The target is a DUF423 domain-containing protein from Alphaproteobacteria: MMPNNPWLVVASISGLLAVGAGAYGAHGLTTEDSFQDAFKAGGQYHMWHSLALLAVALFTEQRRNTRAAKWGHLAGGLFLAGIVLFSGTMYSLGISGELLVPGAAPVGGVALMAGWAALAFAATRKD

The starting binder is a nanobody, numbered sequentially along its chain: QVQLVESGGGLVQPGRSLRLSCAASGYSIKNKILAWYRQAPGKQRELVASILDPANTKYADSVKGRFTISRDNGKNTVYLQMNSLKPEDTAVYYCNVGNSPYWGQGTQVTVSS

This is the structural model for those sequences.
């Protein structure tokens, strides 16, 4: 048994941050409703894909040393990149009203979709 | 040195149209959410419309289908086309760029017979 599970640690930290961001959005943001809507969307996708990372953690642990696990690791990387790019951009819009990295949100959205596709493909593998 | 200048307001009869403009100087509106707010006497300032790009616009329920927000990054200007105006649209209209703490003087819109 490995002494730790990297995806489980990442998913747990990501979930913690998503709850913290949600609390800030509810109690700390003073921006108008459309900015707050962007922030809330960022938080929703952040938590949804934190749970997806948790699923990756369980999947890759159960399928250790298989080709299926390799696709699971790809899904984890894509989910994490998508969280940073998509939810990060939505948080930035919610706080500052500005796209700090133009194009980051669409790229992040594609990464999230690719992550789900990779996980679905991993689930079809027998090895 | 950030300045926002709203214009295009006036006194109009119900059912008529106005087009508001807001020229920004001292910074670029590119890659920022642009918004129109309004404040009627004795009321809090409320969001009327916002735009990041043509596919990402939002409107207050009270103005949907009547108002259209647009932007021209080349002129560093945001617009609000107000059609089918009603007496309840009477307010001072302000624009805002991003989450800027700076507000202009606003432009008065009065809809009355």
């Amino acid at each position: 048994m490995m002494p730790n599970n990297p995806w489980l640690v990442v998913a747990s930290i990501s979930g913690l941050l998503a709850v913290g961001a949600g609390a800030y959005g509810a109690h700390g943001l003073t921006t108008e409703d459309s900015f707050q809507d962007a922030f809330k969307a960022g938080g929703q996708y952040h938590m949804w894909h934190s749970l997806a990372l948790l699923a990756v953690a369980l999947f890759t642990e159960q399928r250790r040393n298989t080709r299926a696990a390799k696709w699971g690791h790809l899904a984890g990387g894509l989910f994490l990149a998508g969280i940073v790019l998509f939810s990060g951009t939505m948080y930035s819009l919610g706080i500052s009203g500005e796209l700090l990295v133009p194009g980051a949100a669409p790229v992040g959205g594609v990464a999230l979709m690719a992550g789900w596709a990779a996980l679905a493909f991993a689930a079809t593998r027998k090895d | 040195q950030v300045q926002l200048v709203e214009s295009g307001g006036g006194l109009v009869q119900p059912g008529r149209s106005l087009r508001l403009s807001c020229a920004a100087s001292g910074y670029s509106i590119k890659n920022k959410i642009l918004a129109w707010y309004r404040q009627a006497p004795g009321k809090q300032r409320e969001l009327v419309a916002s735009i990041l790009d043509p596919a990402n616009t939002k409107y207050a329920d009270s103005v949907k289908g009547r108002f259209t927000i647009s932007r021209d990054n080349g002129k560093n200007t945001v617009y609000l086309q107000m059609n089918s105006l009603k007496p309840e649209d009477t307010a001072v209209y302000y624009c805002n760029v991003g989450n800027s703490p700076y507000w202009g003087q606003g432009t008065q819109v009065t809809v009355s017979s």

The site spans two stretches of the target. In one, a loop bearing T31, E32 and D33 leads into helical S34, F35 and D37. In the other, helical L93 to S96 gives way to a loop containing G97, E98, L99 and P102. All structures and binding outcomes here are computed predictions, not measurements.

At the start, the binder's CDR1 lies along that second loop, with N31 and I33 hydrogen-bonding backbone to backbone with target L99 and G97. From CDR2, L52 touches target L99 and K58 forms a salt bridge with target D37. N99 of CDR3 meets target I95 and S96, while framework residues Y37 and L47 rest against target E32.

The first mutant, K32→H/L52→V, is predicted to be a poorer binder than the starting design. Binder K32 lies against target E98 and binder L52 against target L99, so losing a positive charge beside an acid or shortening a hydrophobic contact could be responsible. The mutant has no reliable pose to tell us which.

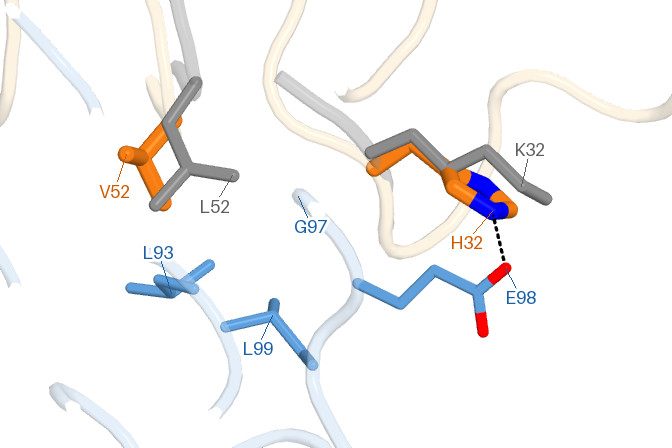
K32→H/L52→V near target L93, G97, E98 and L99, with old side chains in gray, new ones in orange and target residues in blue. These views use one predicted model apiece and draw its polar contacts as dashes; some don't hold up in repeat predictions, and the text doesn't count them.

Introduced into the starting design, N99→R in CDR3 produces a predicted gain in binding. The asparagine touches target T31 and S96 and hydrogen-bonds to the backbone of I95 and S96. Arginine lies against target F35, I95 and S96 and bonds to the backbone of G94 and I95, while binder L52 picks up target L93. A long side chain tipped with hydrogen-bond donors plausibly suits the carbonyls exposed at a helix end. This mutant becomes the current lead.

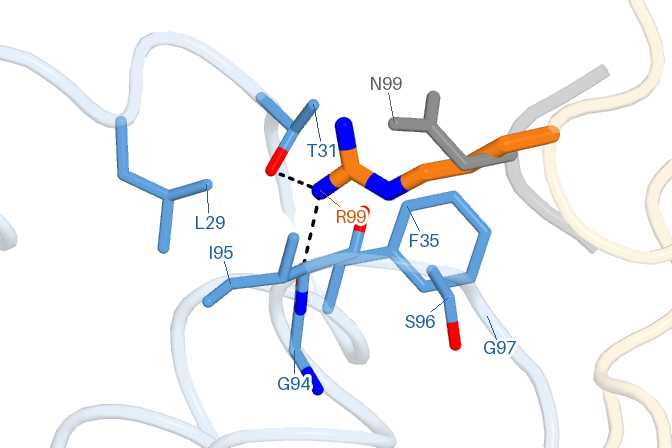
N99→R with target T31, F35, G94, I95 and S96.

Carrying L52→I/R99→Y, the binder is predicted to be severely impaired relative to the current lead. No dependable pose emerges. Tyrosine probably cannot reproduce arginine's bonds to the target backbone, and isoleucine's early branch may fit less well against target L93 and L99.

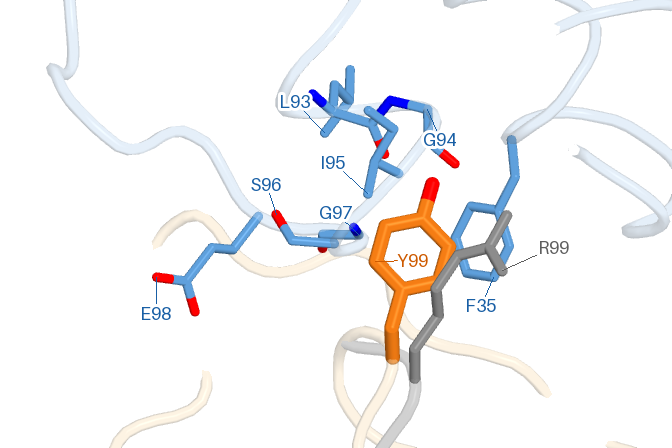
R99→Y laid onto the earlier design's pose, with target F35, G94, I95 and S96.

When I33→H/K58→N is introduced into the current lead, computed binding declines sharply. Binder I33 nestles among target F35, L93 and G97, a largely nonpolar spot for a polar ring to occupy. Asparagine at 58 also gives up the charge that pairs with target D37. Either could explain the uncertain docking.

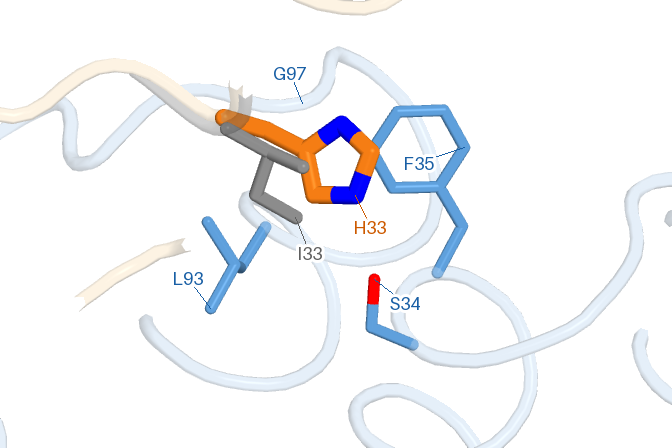
I33→H laid onto the earlier design's pose, with target S34, F35, L93 and G97.

The I33→T variant is expected to bind far less avidly than the current lead. It cannot be placed with confidence, and here a single CDR1 change is responsible. Threonine keeps isoleucine's branching but is smaller and carries a hydroxyl, which suggests that target F35 and L93 need a well-fitted hydrocarbon against them.

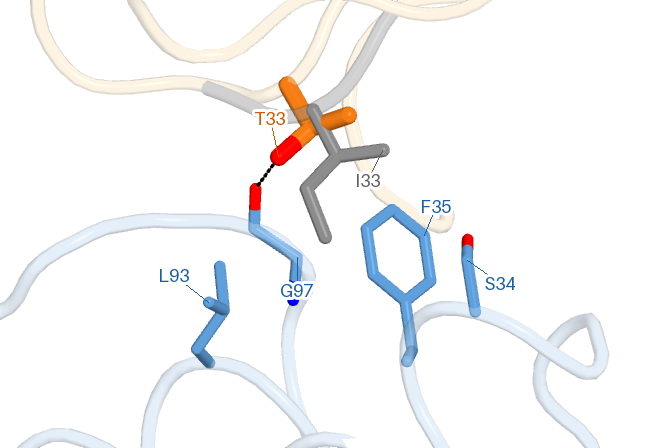
I33→T with target S34, F35, L93 and G97.

K32→Q/I33→V is modelled as a much poorer binder than the current lead, and its pose is unresolved. Valine keeps position 33 hydrophobic but may fall short of target F35 and L93. Glutamine removes the charge beside target E98 at the same time, so size alone cannot be blamed.

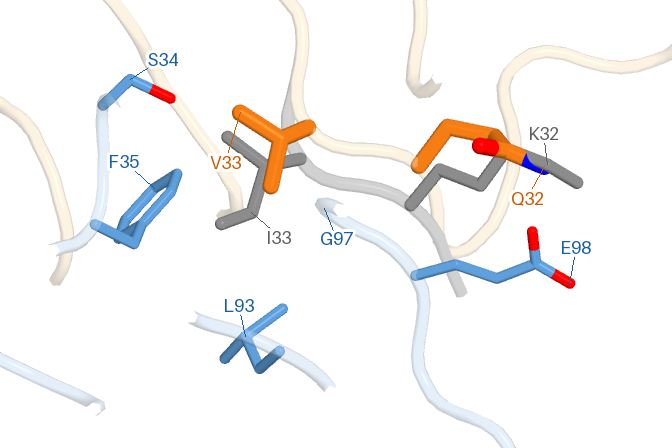
K32→Q/I33→V with target F35, L93, G97 and E98.

In the current lead, N31→V/K58→R produces a predicted loss in binding. Binder N31 bonds to target L99 through its backbone and touches L99 and P102, while K58 pairs with target D37. Valine retains the backbone groups and arginine the charge, so these contacts do not readily explain the loss, and there is no trustworthy pose to consult.

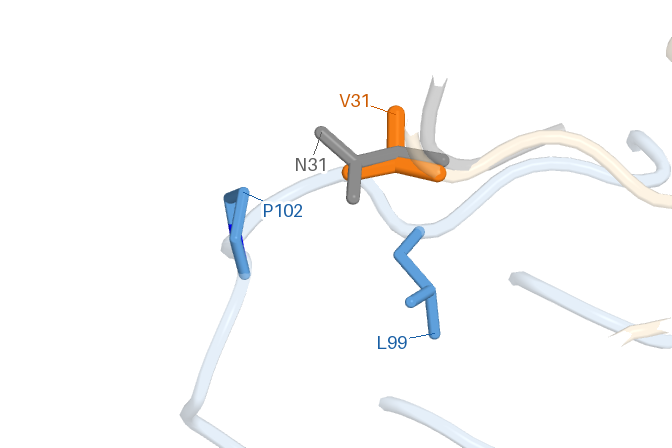
N31→V with target L99 and P102.

With R99→L, the binder is expected to be impaired compared with the current lead, and it finds no settled placement. Leucine could in principle cover target F35, but its side chain cannot hydrogen-bond to the backbone of G94 or I95. I infer that nonpolar contact alone does not replace what arginine offers.

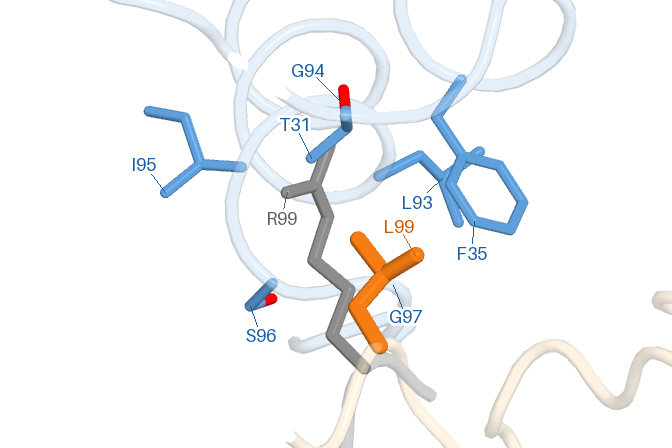
R99→L with target F35, G94, I95 and S96.

When K32→H/L52→Y enters the current lead, predicted binding improves. Histidine lies against target E98 as lysine did. Tyrosine keeps the contact with target L93 but leaves L99, and binder K58 now packs against its salt-bridge partner, target D37. The broader ring may seat CDR2 better, although neither change is tested alone. Both are carried forward, and histidine at 32, also present in the first mutant, is evidently acceptable in this setting.

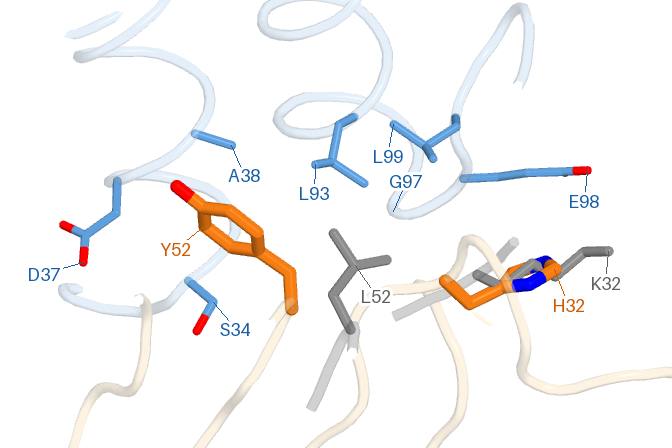
K32→H/L52→Y with target D37, L93, E98 and L99.

The H32→Y/R99→G variant is predicted to bind less avidly than the current lead. Tyrosine touches target S96 as well as E98. Glycine loses arginine's hold on target F35, G94 and I95, making a backbone hydrogen bond with target E32 instead. The whole binder shifts, gaining contacts with target T30 and P102 while its N31 and I33 lose packing against target L99, S34 and G97. Perhaps arginine was helping to hold CDR1 in register.

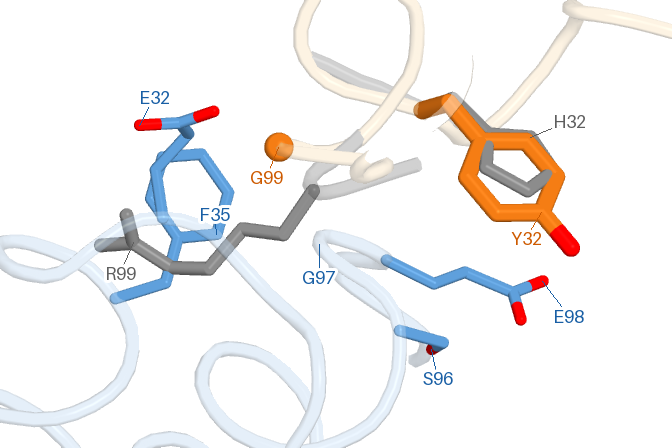
H32→Y/R99→G with the old binder laid onto the new pose, near target E32, F35, S96 and E98.

N31→Y/R99→K is expected to make a far poorer binder than the current lead, with no convincing pose. Lysine preserves the charge at 99, but its amine may not bridge the backbone of target G94 and I95 as arginine's broad guanidinium can. Tyrosine at 31 could also crowd target L99 and P102.

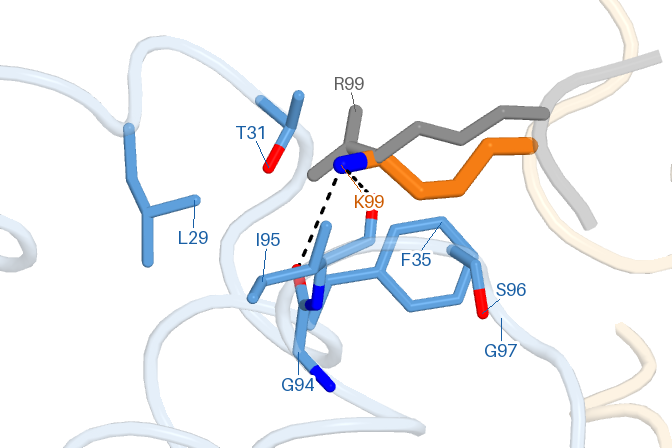
R99→K with target F35, G94, I95 and S96.

Introduced into the current lead, Y52→F/N56→D produces a large predicted loss in binding. Phenylalanine keeps the ring that meets target L93, and binder N56 only grazes target S34, so the existing contacts explain little and the mutant's placement is uncertain. An added negative charge near target D37 is one suspect, though the missing hydroxyl could matter too.

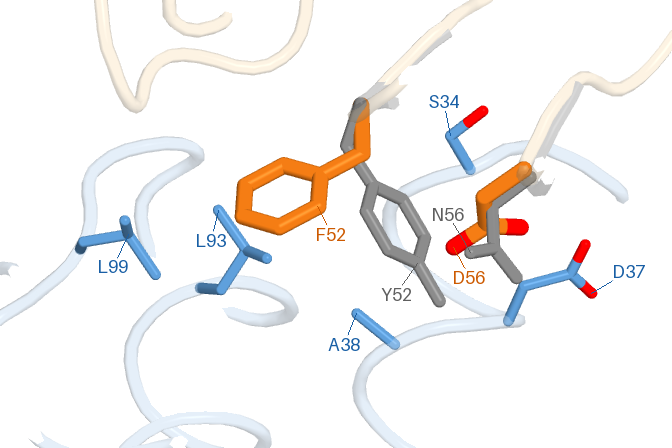
Y52→F/N56→D laid onto the earlier design's pose, with target S34, D37 and L93.

Carrying I33→W/I51→T, the binder is predicted to be greatly impaired against the current lead and does not dock reliably. Tryptophan is probably too bulky for the space isoleucine fills among target S34, F35, L93 and G97. Binder I51 hardly meets the target, but a polar replacement might disturb the base of CDR2.

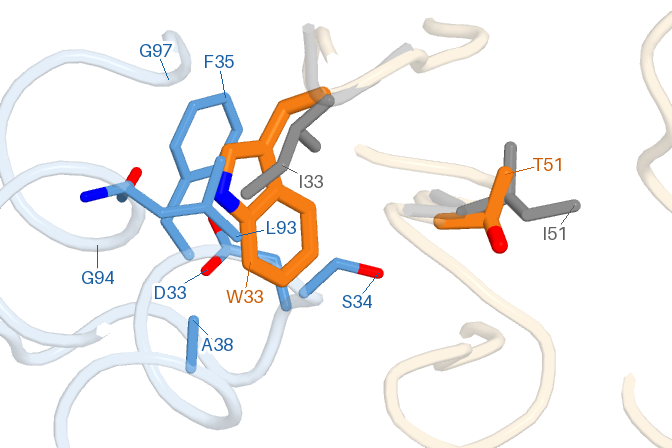
I33→W/I51→T laid onto the earlier design's pose, with target S34, F35, L93 and G97.

When H32→K/G98→I is made in the current lead, modelled binding falls steeply and no clear pose remains. Lysine has already sat beside target E98 in earlier leads, which turns suspicion toward position 98. The binder's glycine there skims target F35, S96 and G97, and a branched side chain may lack room or distort CDR3 next to R99.

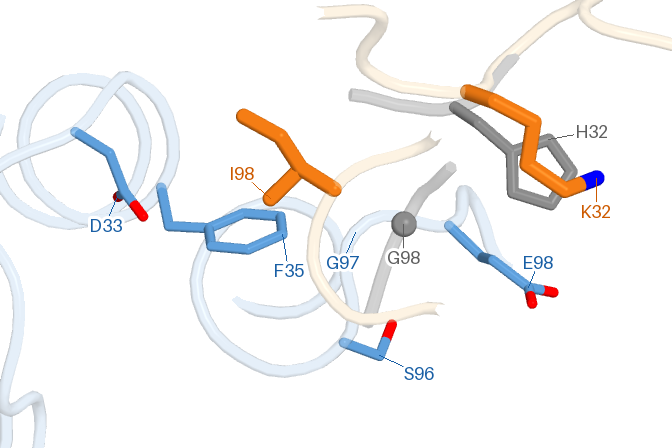
H32→K/G98→I with target F35, S96, G97 and E98.

The H32→Y/T57→P variant is expected to bind far more avidly than the current lead. Tyrosine keeps histidine's packing against target E98 and adds a hydrogen bond to it. Proline makes no consistent target contact where threonine brushed S34, yet the neighbouring N56 gains a hydrogen bond to target D37, perhaps because CDR2 is stiffer. The credit cannot be divided, and both changes pass into the new lead. The earlier loss with Y32 now looks more attributable to the glycine at 99 that accompanied it.

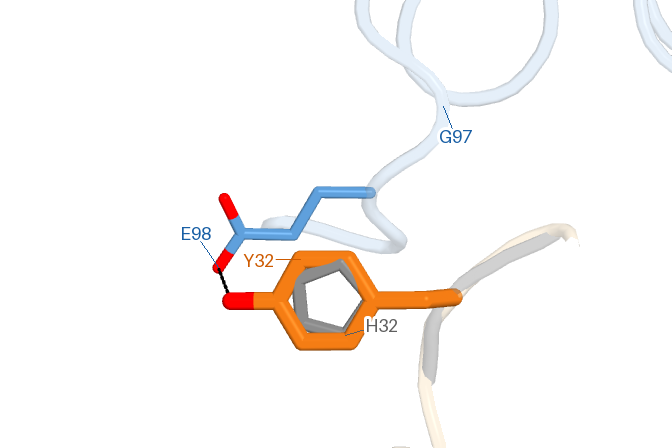
H32→Y with target G97 and E98.

N56→Y/R99→T is predicted to be a much weaker binder than the current lead. The changes replace the amide bonded to target D37 with a bulky ring, and the arginine reaching target F35, G94 and I95 with a far shorter side chain. The pose becomes unreliable, plausibly because both sides of the site lose support.

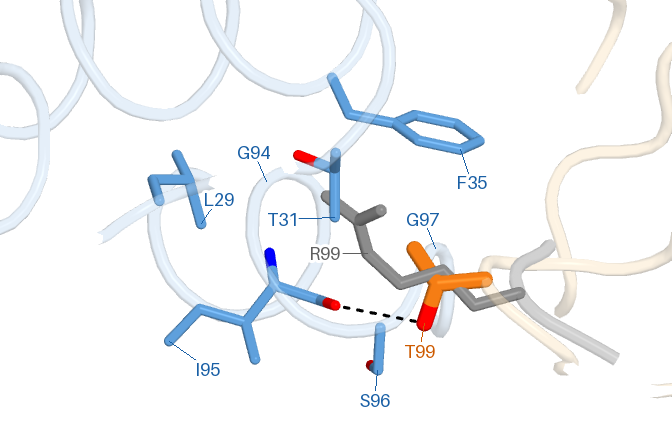
R99→T with target F35, G94, I95 and S96.

Placed in the current lead, I33→H/Y52→R produces a heavy predicted loss in binding. Binder I33 and Y52 both lean on target L93. A polar ring and a charged side chain probably make poor partners for that leucine, although there is no firm pose to confirm it.

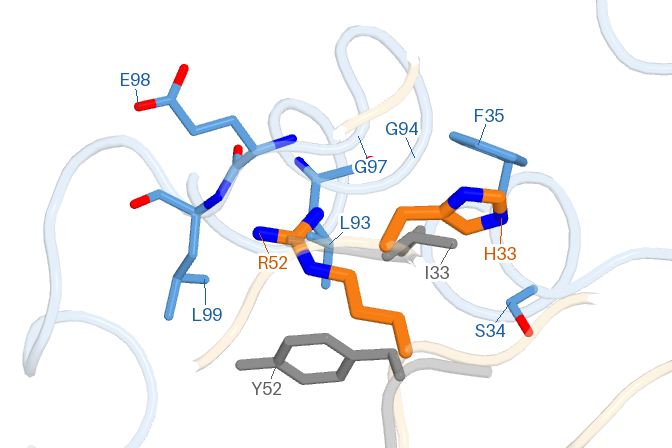
I33→H/Y52→R laid onto the earlier design's pose, with target F35, L93 and G97.

With Y52→S/R99→K, the binder is expected to be badly impaired relative to the current lead, and its position is ill defined. Serine is likely too short to cover target L93. Lysine at 99 again accompanies a loss, consistent with arginine's shape mattering at target G94 and I95, but again it is not the only change.

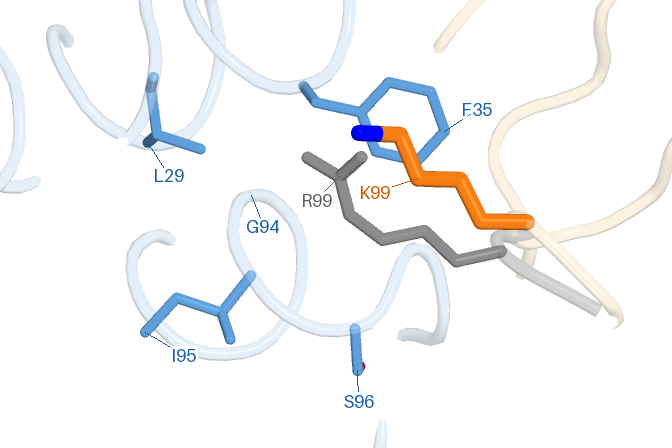
R99→K laid onto the earlier design's pose, with target F35, G94, I95 and S96.

When Y32→L/I51→V is introduced into the current lead, predicted binding drops markedly, leaving no credible pose. Leucine has no polar group to offer target E98. Binder I51 bonds to target S34 through its backbone, which valine retains, so position 32 is the likelier cause, though this is not isolated.

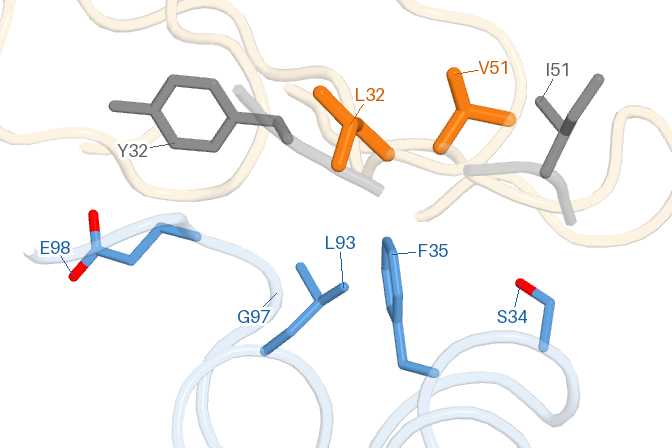
Y32→L/I51→V with target S34 and E98.

The best design overall carries K32→Y/L52→Y/T57→P/N99→R. It is predicted to bind far better than the start, with a moderately confident interface: QVQLVESGGGLVQPGRSLRLSCAASGYSIKNYILAWYRQAPGKQRELVASIYDPANPKYADSVKGRFTISRDNGKNTVYLQMNSLKPEDTAVYYCNVGRSPYWGQGTQVTVSS

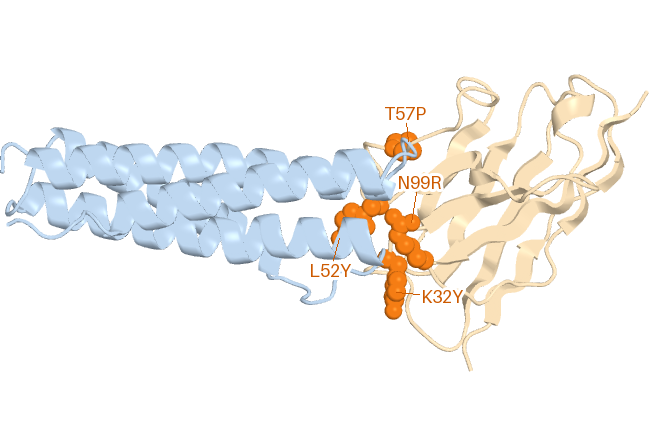
The whole final complex, with the target in pale blue, the binder in pale orange and the side chains that differ from the start as orange spheres.

The predictions favor a binder whose CDR1 pairs backbone to backbone with target G97 and L99, with isoleucine at 33 filling the space by target F35 and L93. At 99 they favor arginine, which packs against target F35 and S96 and bonds to the backbone of G94 and I95. These two positions have the clearest support, since each was changed alone.

The remaining preferences rest on paired changes and modelled contacts. Binder position 32 appears to need a polar partner for target E98, with tyrosine in the best design, and tyrosine at 52 covers target L93. In CDR2, S50 and I51 hydrogen-bond with target S34, while N56 and K58 offer target D37 a hydrogen bond and a positive charge, with proline between them.

The predictions argue most directly against threonine at 33 and leucine at 99. More tentatively, they disfavor any other departure from I33 or R99, even to valine or lysine, along with bulk at 31 or 98, a purely nonpolar residue at 32, small or charged residues at 52, and an acid near target D37.